# Shaping a minibinder against a PaaI family thioesterase

The target was a PaaI family thioesterase from Thermoprotei, and the sequence used may represent one domain of the protein.

Target sequence: MGMYTEIKPMVEKLVREGKNLEEALHLALIHYNPIYSILKLKIRELGEGKAVAEFPFLKEFVNPNGTLHGGIIAAVIDQVGAVASWTAHRGDDQVTLELKVNYLRPFTEDEAPFKAVGEVIKAGRNTVVTEIRLYGKSEKILAMGLGTWFK

Starting binder: MPPRRYEVVVNLRPAGSDRSRELRFEVLAPDPEAAMERVADRVAEAAARLAPDRPVRVMVLLIPADGGPVLAFLTVTERSRSRFRRRLLAFLR

The predicted pose of the binder on its target:
Amino acid sequence: MGMYTEIKPMVEKLVREGKNLEEALHLALIHYNPIYSILKLKIRELGEGKAVAEFPFLKEFVNPNGTLHGGIIAAVIDQVGAVASWTAHRGDDQVTLELKVNYLRPFTEDEAPFKAVGEVIKAGRNTVVTEIRLYGKSEKILAMGLGTWFK
Amino acid sequence: MPPRRYEVVVNLRPAGSDRSRELRFEVLAPDPEAAMERVADRVAEAAARLAPDRPVRVMVLLIPADGGPVLAFLTVTERSRSRFRRRLLAFLR
């Protein structure tokens, strides 16, 4: 049973309980995959082929030099890319086939909160290619990702 | 086919906006495609009034009286009701 099939009834339940649809979807996604809570990743926008999320400086995941660990940055990129890709298709199953990350600037506490923007580049029959860009409050690009998801 | 009751919940968010508007409809229709057709023009019109100069993200939850819900996403960049309808119906397929 895939993500689309599992989150739909939860979205319906939350909407019937009084949540607006956008909030209900966000809560359902968090429930389906707890990594959103671990990363403190908040979905700000979801749309056809686009996702925007925000996350804070995660002190528990810093390198010895005080900047955010590259593996954690990659995890954010993977999740935001996956959600953006998912909004572009109706598939229940979706897996990451490839993810490339370019780390451009350090993620420092004074640049937080960070914004992640995922945008679908191409949605094919079985694959979705999505670009992800991460920004600090200075609005400079701190990291970029390019990934392929299989559906 | 006998008509069924559908509840349709639509969330509209203009590009760059920190607010969304939510619409709720109750319609009788023979199938989910017909239910969406009955609301599509109203949704497109509401999106145009809300943000005539910007794209609007449209999120739809369609709840039939029996059976499972349908969740759909699309962006309205044009104010053509016929293209909006085609996008919605394609997404349901």

The site comprised a helical surface bearing target K8, E12, V15, R16, L21, E22 and L25, with neighbouring stretches at E45 to E48 and W86 to R90. The 93-residue minibinder faced it mainly with a four-stranded sheet and its second helix. All structures and binding effects described here were computed, and none was measured. Each variant was built on and compared with the template, the best design up to that point.

## The sheet face and its flanks

The first variant was M59W/L71Y. Binder M59, in strand 3, had packed against target L21, E22 and L25, while L71, in strand 4, had touched target Y4 and formed a backbone hydrogen bond with it. Owing to the pair, the complex was predicted to weaken greatly. No reliable pose emerged. The aromatic rings may have been too bulky, although neither change was tested alone.

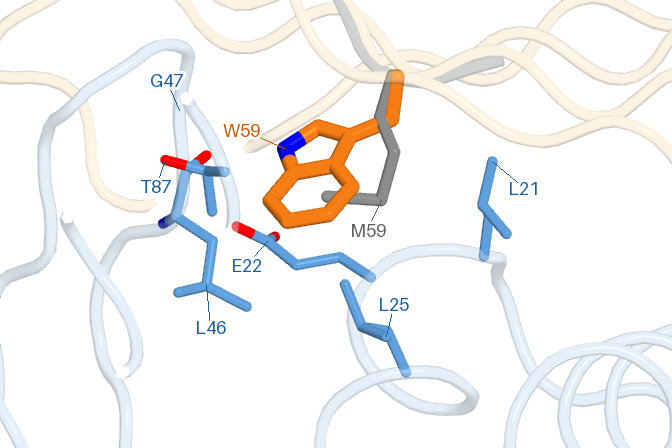
M59W laid onto the template's pose, with the old side chain in gray, the new one in orange, and target residues including L21, E22 and L25 in blue. Each close-up shows one of several predicted models, with close polar atoms joined by dashes; the text counts only contacts that most of the models share.

L61Y replaced a strand 3 leucine that had rested on target V11, V15 and L21. Predicted binding was far worse than the template's, and the binder could not be placed with confidence. This aliphatic patch probably lacked both room for the ring and a partner for its hydroxyl.

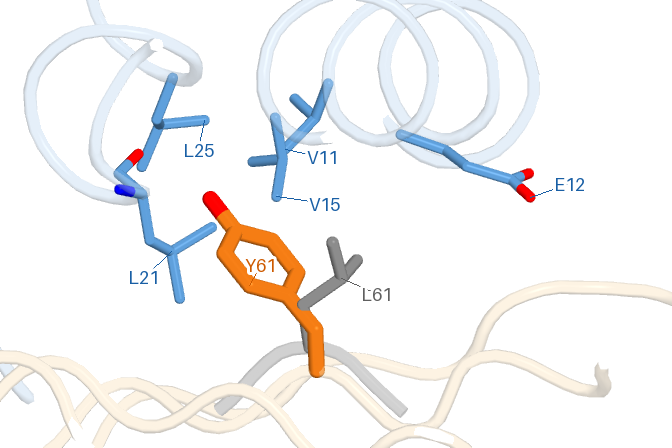
L61Y laid onto the template's pose, beside target V11, V15 and L21.

In the template for N11D/R87S, binder N11 of strand 1 lay against target L21, and R87 of helix 2 formed a salt bridge with target E48. The variant's modelled engagement with the target faded sharply. D11 still touched L21 but brought a negative charge close to target E22, and S87 made no lasting contact. Repulsion, the lost bridge or both could have been responsible.

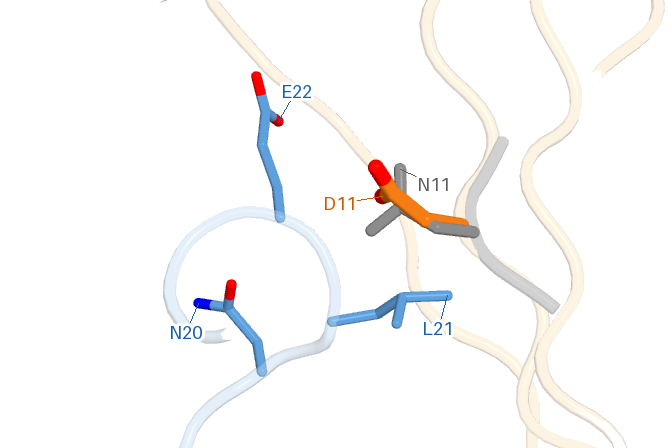
N11D beside target N20, L21 and E22.

## The rim near target N20 and E48

S20R altered a loop serine that had only grazed target E22. With this change, the complex was predicted to strengthen, and the variant became the template. R20 formed a salt bridge with that glutamate, a plausible source of the gain. Contacts also shifted elsewhere: binder T75 gained a hydrogen bond to target E48 and L71 reached target W86, while backbone bonds to target K8 and Y4 disappeared.

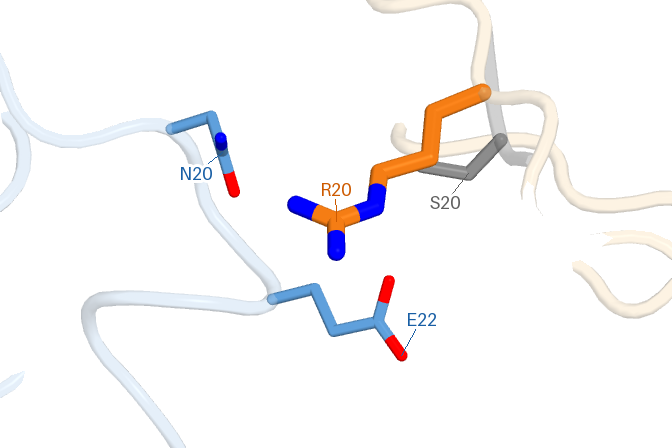
S20R beside target N20 and E22.

A90R lengthened a helix 2 residue that had made no stable contact. Computed binding was on par with that of the template, which was retained. The arginine merely brushed target E48 and R90, apparently too lightly to matter.

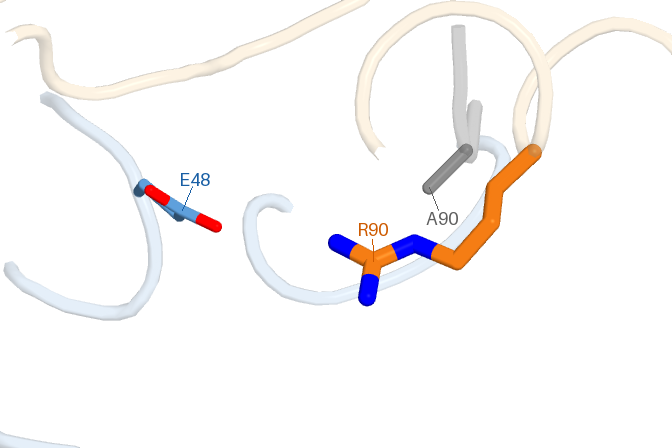
A90R near target E48.

E22S/R87D/L92F combined a change in strand 2 with two in helix 2. Binder E22 had packed on target N20 and hydrogen-bonded to the backbone of target L21, R87 had paired with target E48, and L92 had grazed target R90. Engagement was predicted to fall steeply. S22 scarcely reached N20, neither D87 nor F92 held a contact, and the binder shifted, losing strand 1 contacts with target R16 and L21. Removing polar anchors on both flanks may have let it slide.

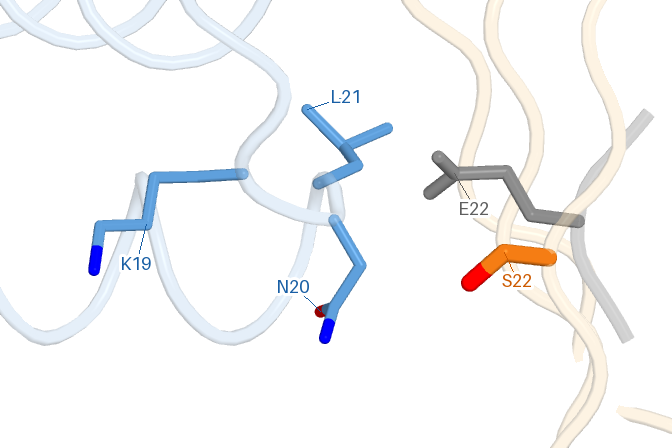
E22S beside target K19, N20 and L21.

A15R/E22Q/A90R changed the same binder glutamate, with its contacts to target N20 and L21, and two alanines without steady partners, one in a loop and one in helix 2. Owing to these changes, the modelled complex strengthened, and all three were carried forward. Q22 kept the bond to the L21 backbone and added one to N20, while binder L71 gained packing on target L25. Neither arginine made a lasting contact. Glutamine, which retains glutamate's length and can also donate hydrogen bonds, was a plausible contributor, but its effect was not isolated.

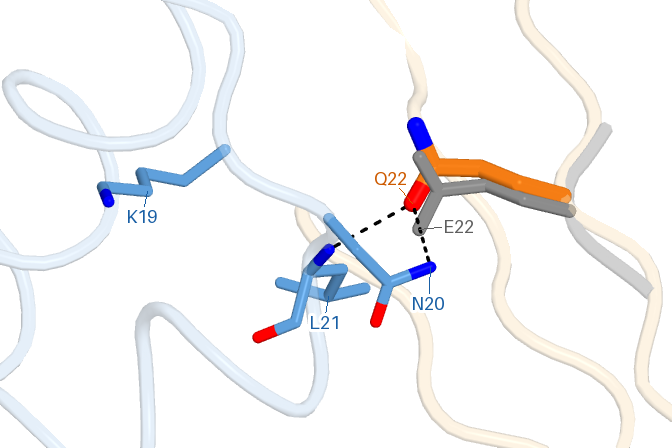
E22Q beside target K19, N20 and L21.

## The outer strands and the loop before strand 4

V9I/V10L/T75V involved strands 1 and 4. Binder V9 had packed on target V15 and L21, V10 had barely met L21, and T75 had hydrogen-bonded to target E48 through both backbone and side chain. Binding was predicted to be far worse than the template's, with no dependable pose. Valine lacks threonine's hydroxyl, and the larger strand 1 residues may have caused crowding, but these effects could not be separated.

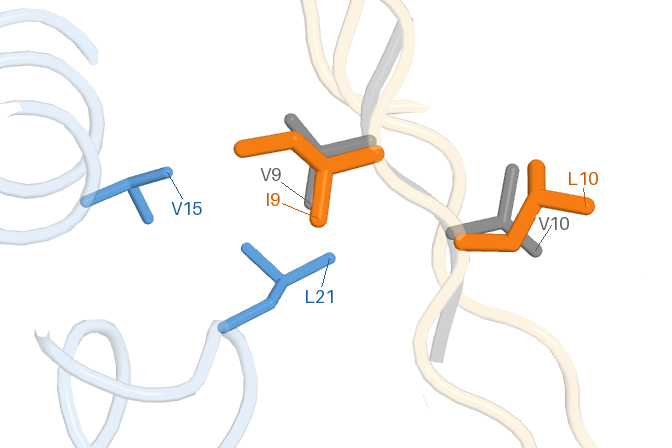
V9I and V10L laid onto the template's pose, beside target V15 and L21.

Before R24H/P69I/F91L, binder R24 of strand 2 had skimmed target V15 and K19, the loop residue P69 had lain against target K8, P9 and E12, and F91 of helix 2 had covered target H89 and R90. The variant's predicted engagement faded. H24 still skimmed V15, I69 lost P9, and L91 only grazed R90. Reduced packing at both ends of the site offered a possible explanation.

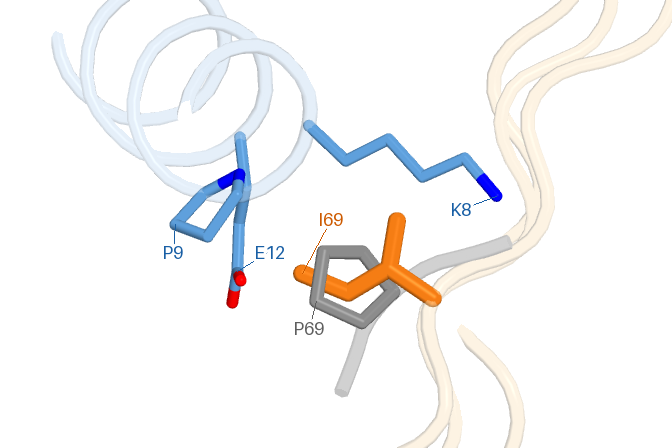
P69I beside target K8, P9 and E12.

Q22N/L74N shortened the glutamine bonded to target N20 and L21, and replaced a strand 4 leucine in slight contact with target E48. The pair was predicted to weaken the complex severely, and no trustworthy pose was found. The shorter amide may have fallen short of its partners, or asparagine, which generally suits strands poorly, may have unsettled the sheet.

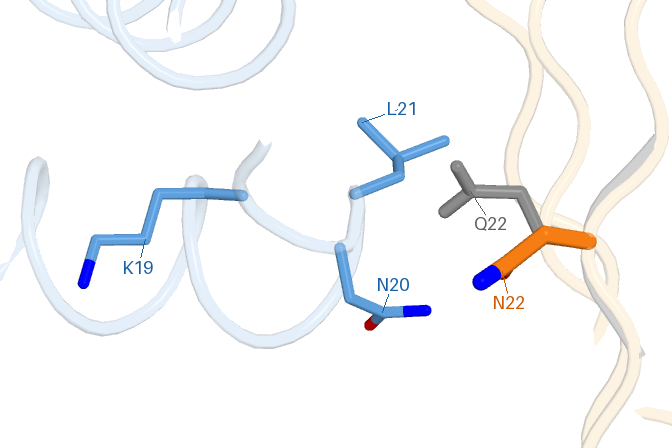
Q22N laid onto the template's pose, beside target K19, N20 and L21.

E7Y replaced the strand 1 glutamate that had formed a salt bridge with target R16. Computed binding was much worse than the template's, and the pose was unresolved. Tyrosine cannot supply the negative charge, so this single change suggested that the bridge helped to position the binder.

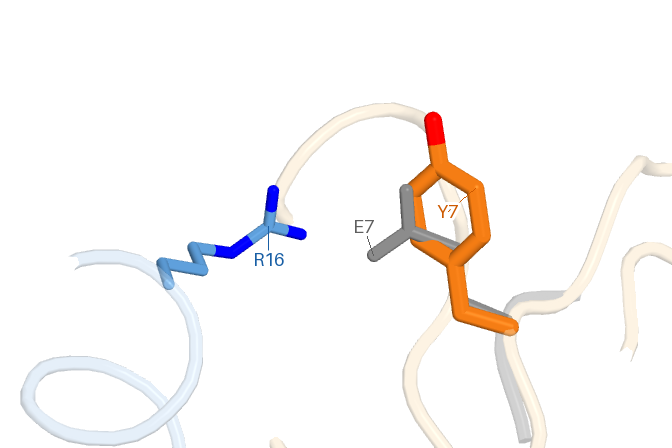
E7Y laid onto the template's pose, beside target R16.

P69D put an acid in place of the proline lying on target K8, P9 and E12. Modelled engagement dropped sharply. D69 kept contact with K8 but sat near the like-charged E12, and binder V9 and L61 each lost a hydrophobic contact. Repulsion probably contributed. Since the isoleucine-containing variant had also fared worse, proline's rigid ring may have mattered as well.

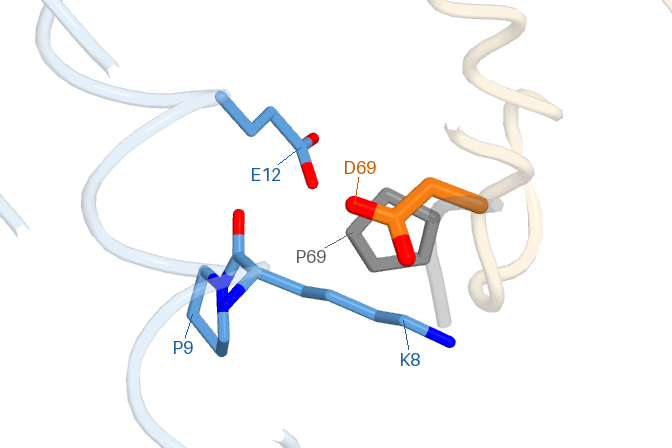
P69D beside target K8, P9 and E12.

## The second helix and the acidic edge

R87V/R93H changed the arginine paired with target E48 and the terminal arginine, which had barely reached target R90. Owing to these changes, the predicted complex weakened greatly, leaving no credible pose. Every variant lacking R87 had now fared far worse, which pointed to its salt bridge, although each had carried other changes.

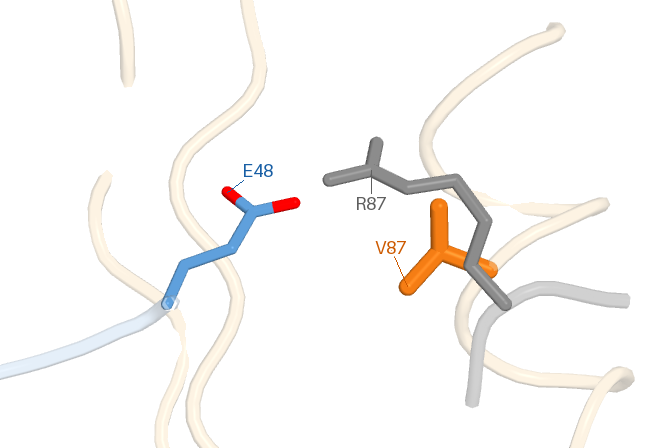
R87V laid onto the template's pose, beside target E48.

In the template for R57K/R90N/L92F, binder R57 of strand 3 packed on target E45, binder R90 had no steady partner, and L92 lightly touched the target's R90. Binding was predicted to be far worse than the template's. K57 formed a salt bridge with E45, and the other two positions stayed peripheral. However, binder L71 lost target K8 and L25, and T75 lost a hydrogen bond to target E48. These losses may have outweighed the new bridge, but the contacts did not reveal which change caused them.

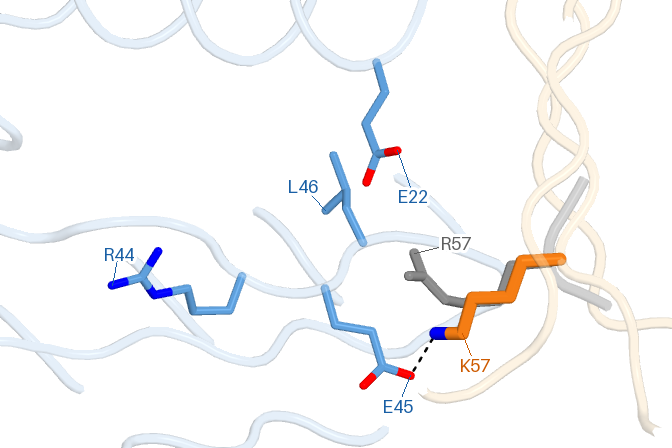
R57K beside target E22, R44, E45 and L46.

R20S/L88A restored the loop serine and trimmed a helix 2 leucine that had no lasting target contact. In this template, binder R20 had lost its salt bridge and only brushed target N20 and E22. The variant's predicted engagement intensified, and it became the template. S20 brushed the same residues, A88 made no steady contact, and binder L71 lost target W86. The contacts did not explain the gain, though the arginine was evidently dispensable in this setting.

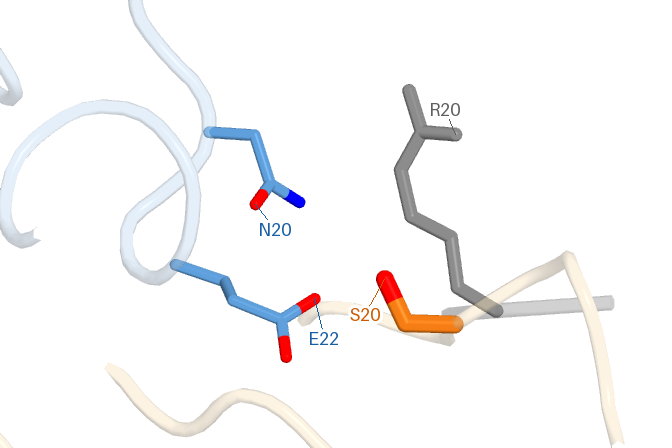
R20S beside target N20 and E22.

## The interface as a whole

The best design carried A15R/E22Q/L88A/A90R relative to the start. It had a confidently modelled interface and was predicted to bind far better than the starting binder.

Final binder: MPPRRYEVVVNLRPRGSDRSRQLRFEVLAPDPEAAMERVADRVAEAAARLAPDRPVRVMVLLIPADGGPVLAFLTVTERSRSRFRRRALRFLR

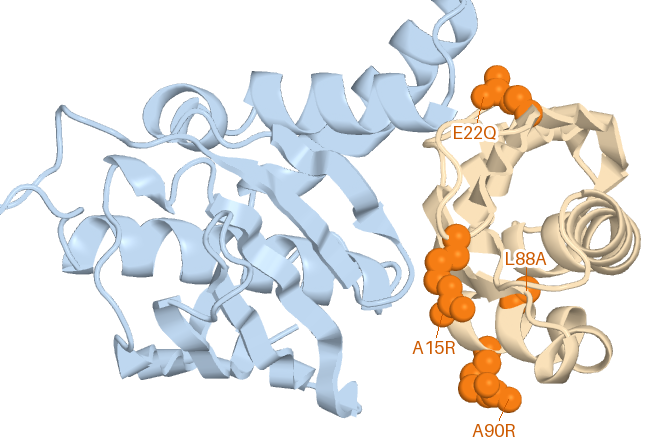
The final complex, with the target in pale blue, the binder in pale orange and side chains differing from the start as orange spheres.

The predictions favored a nonpolar centre, with binder V9, M59, L61 and L71 covering target V11, V15, L21 and L25, and F73 reaching target W86 and T87. At the ends, they favored proline at binder position 69 against target K8 and E12 and, less certainly, phenylalanine at 91 against target A88 to R90.

Around that centre, they favored matched polar groups: an acid at binder position 7 for target R16, glutamine at 22 for target N20 and the L21 backbone, threonine at 75 for target E48, and arginines at 13 and 57 for target E22 and E45. Keeping binder R87 was also favored, although its bridge to E48 was not among the final contacts. The predictions argued against tyrosine at 61 and an acid beside target E12. With less certainty, because other changes accompanied them, they also disfavored aromatics at 59 and 71, an acid facing target E22, and shorter side chains at binder position 22.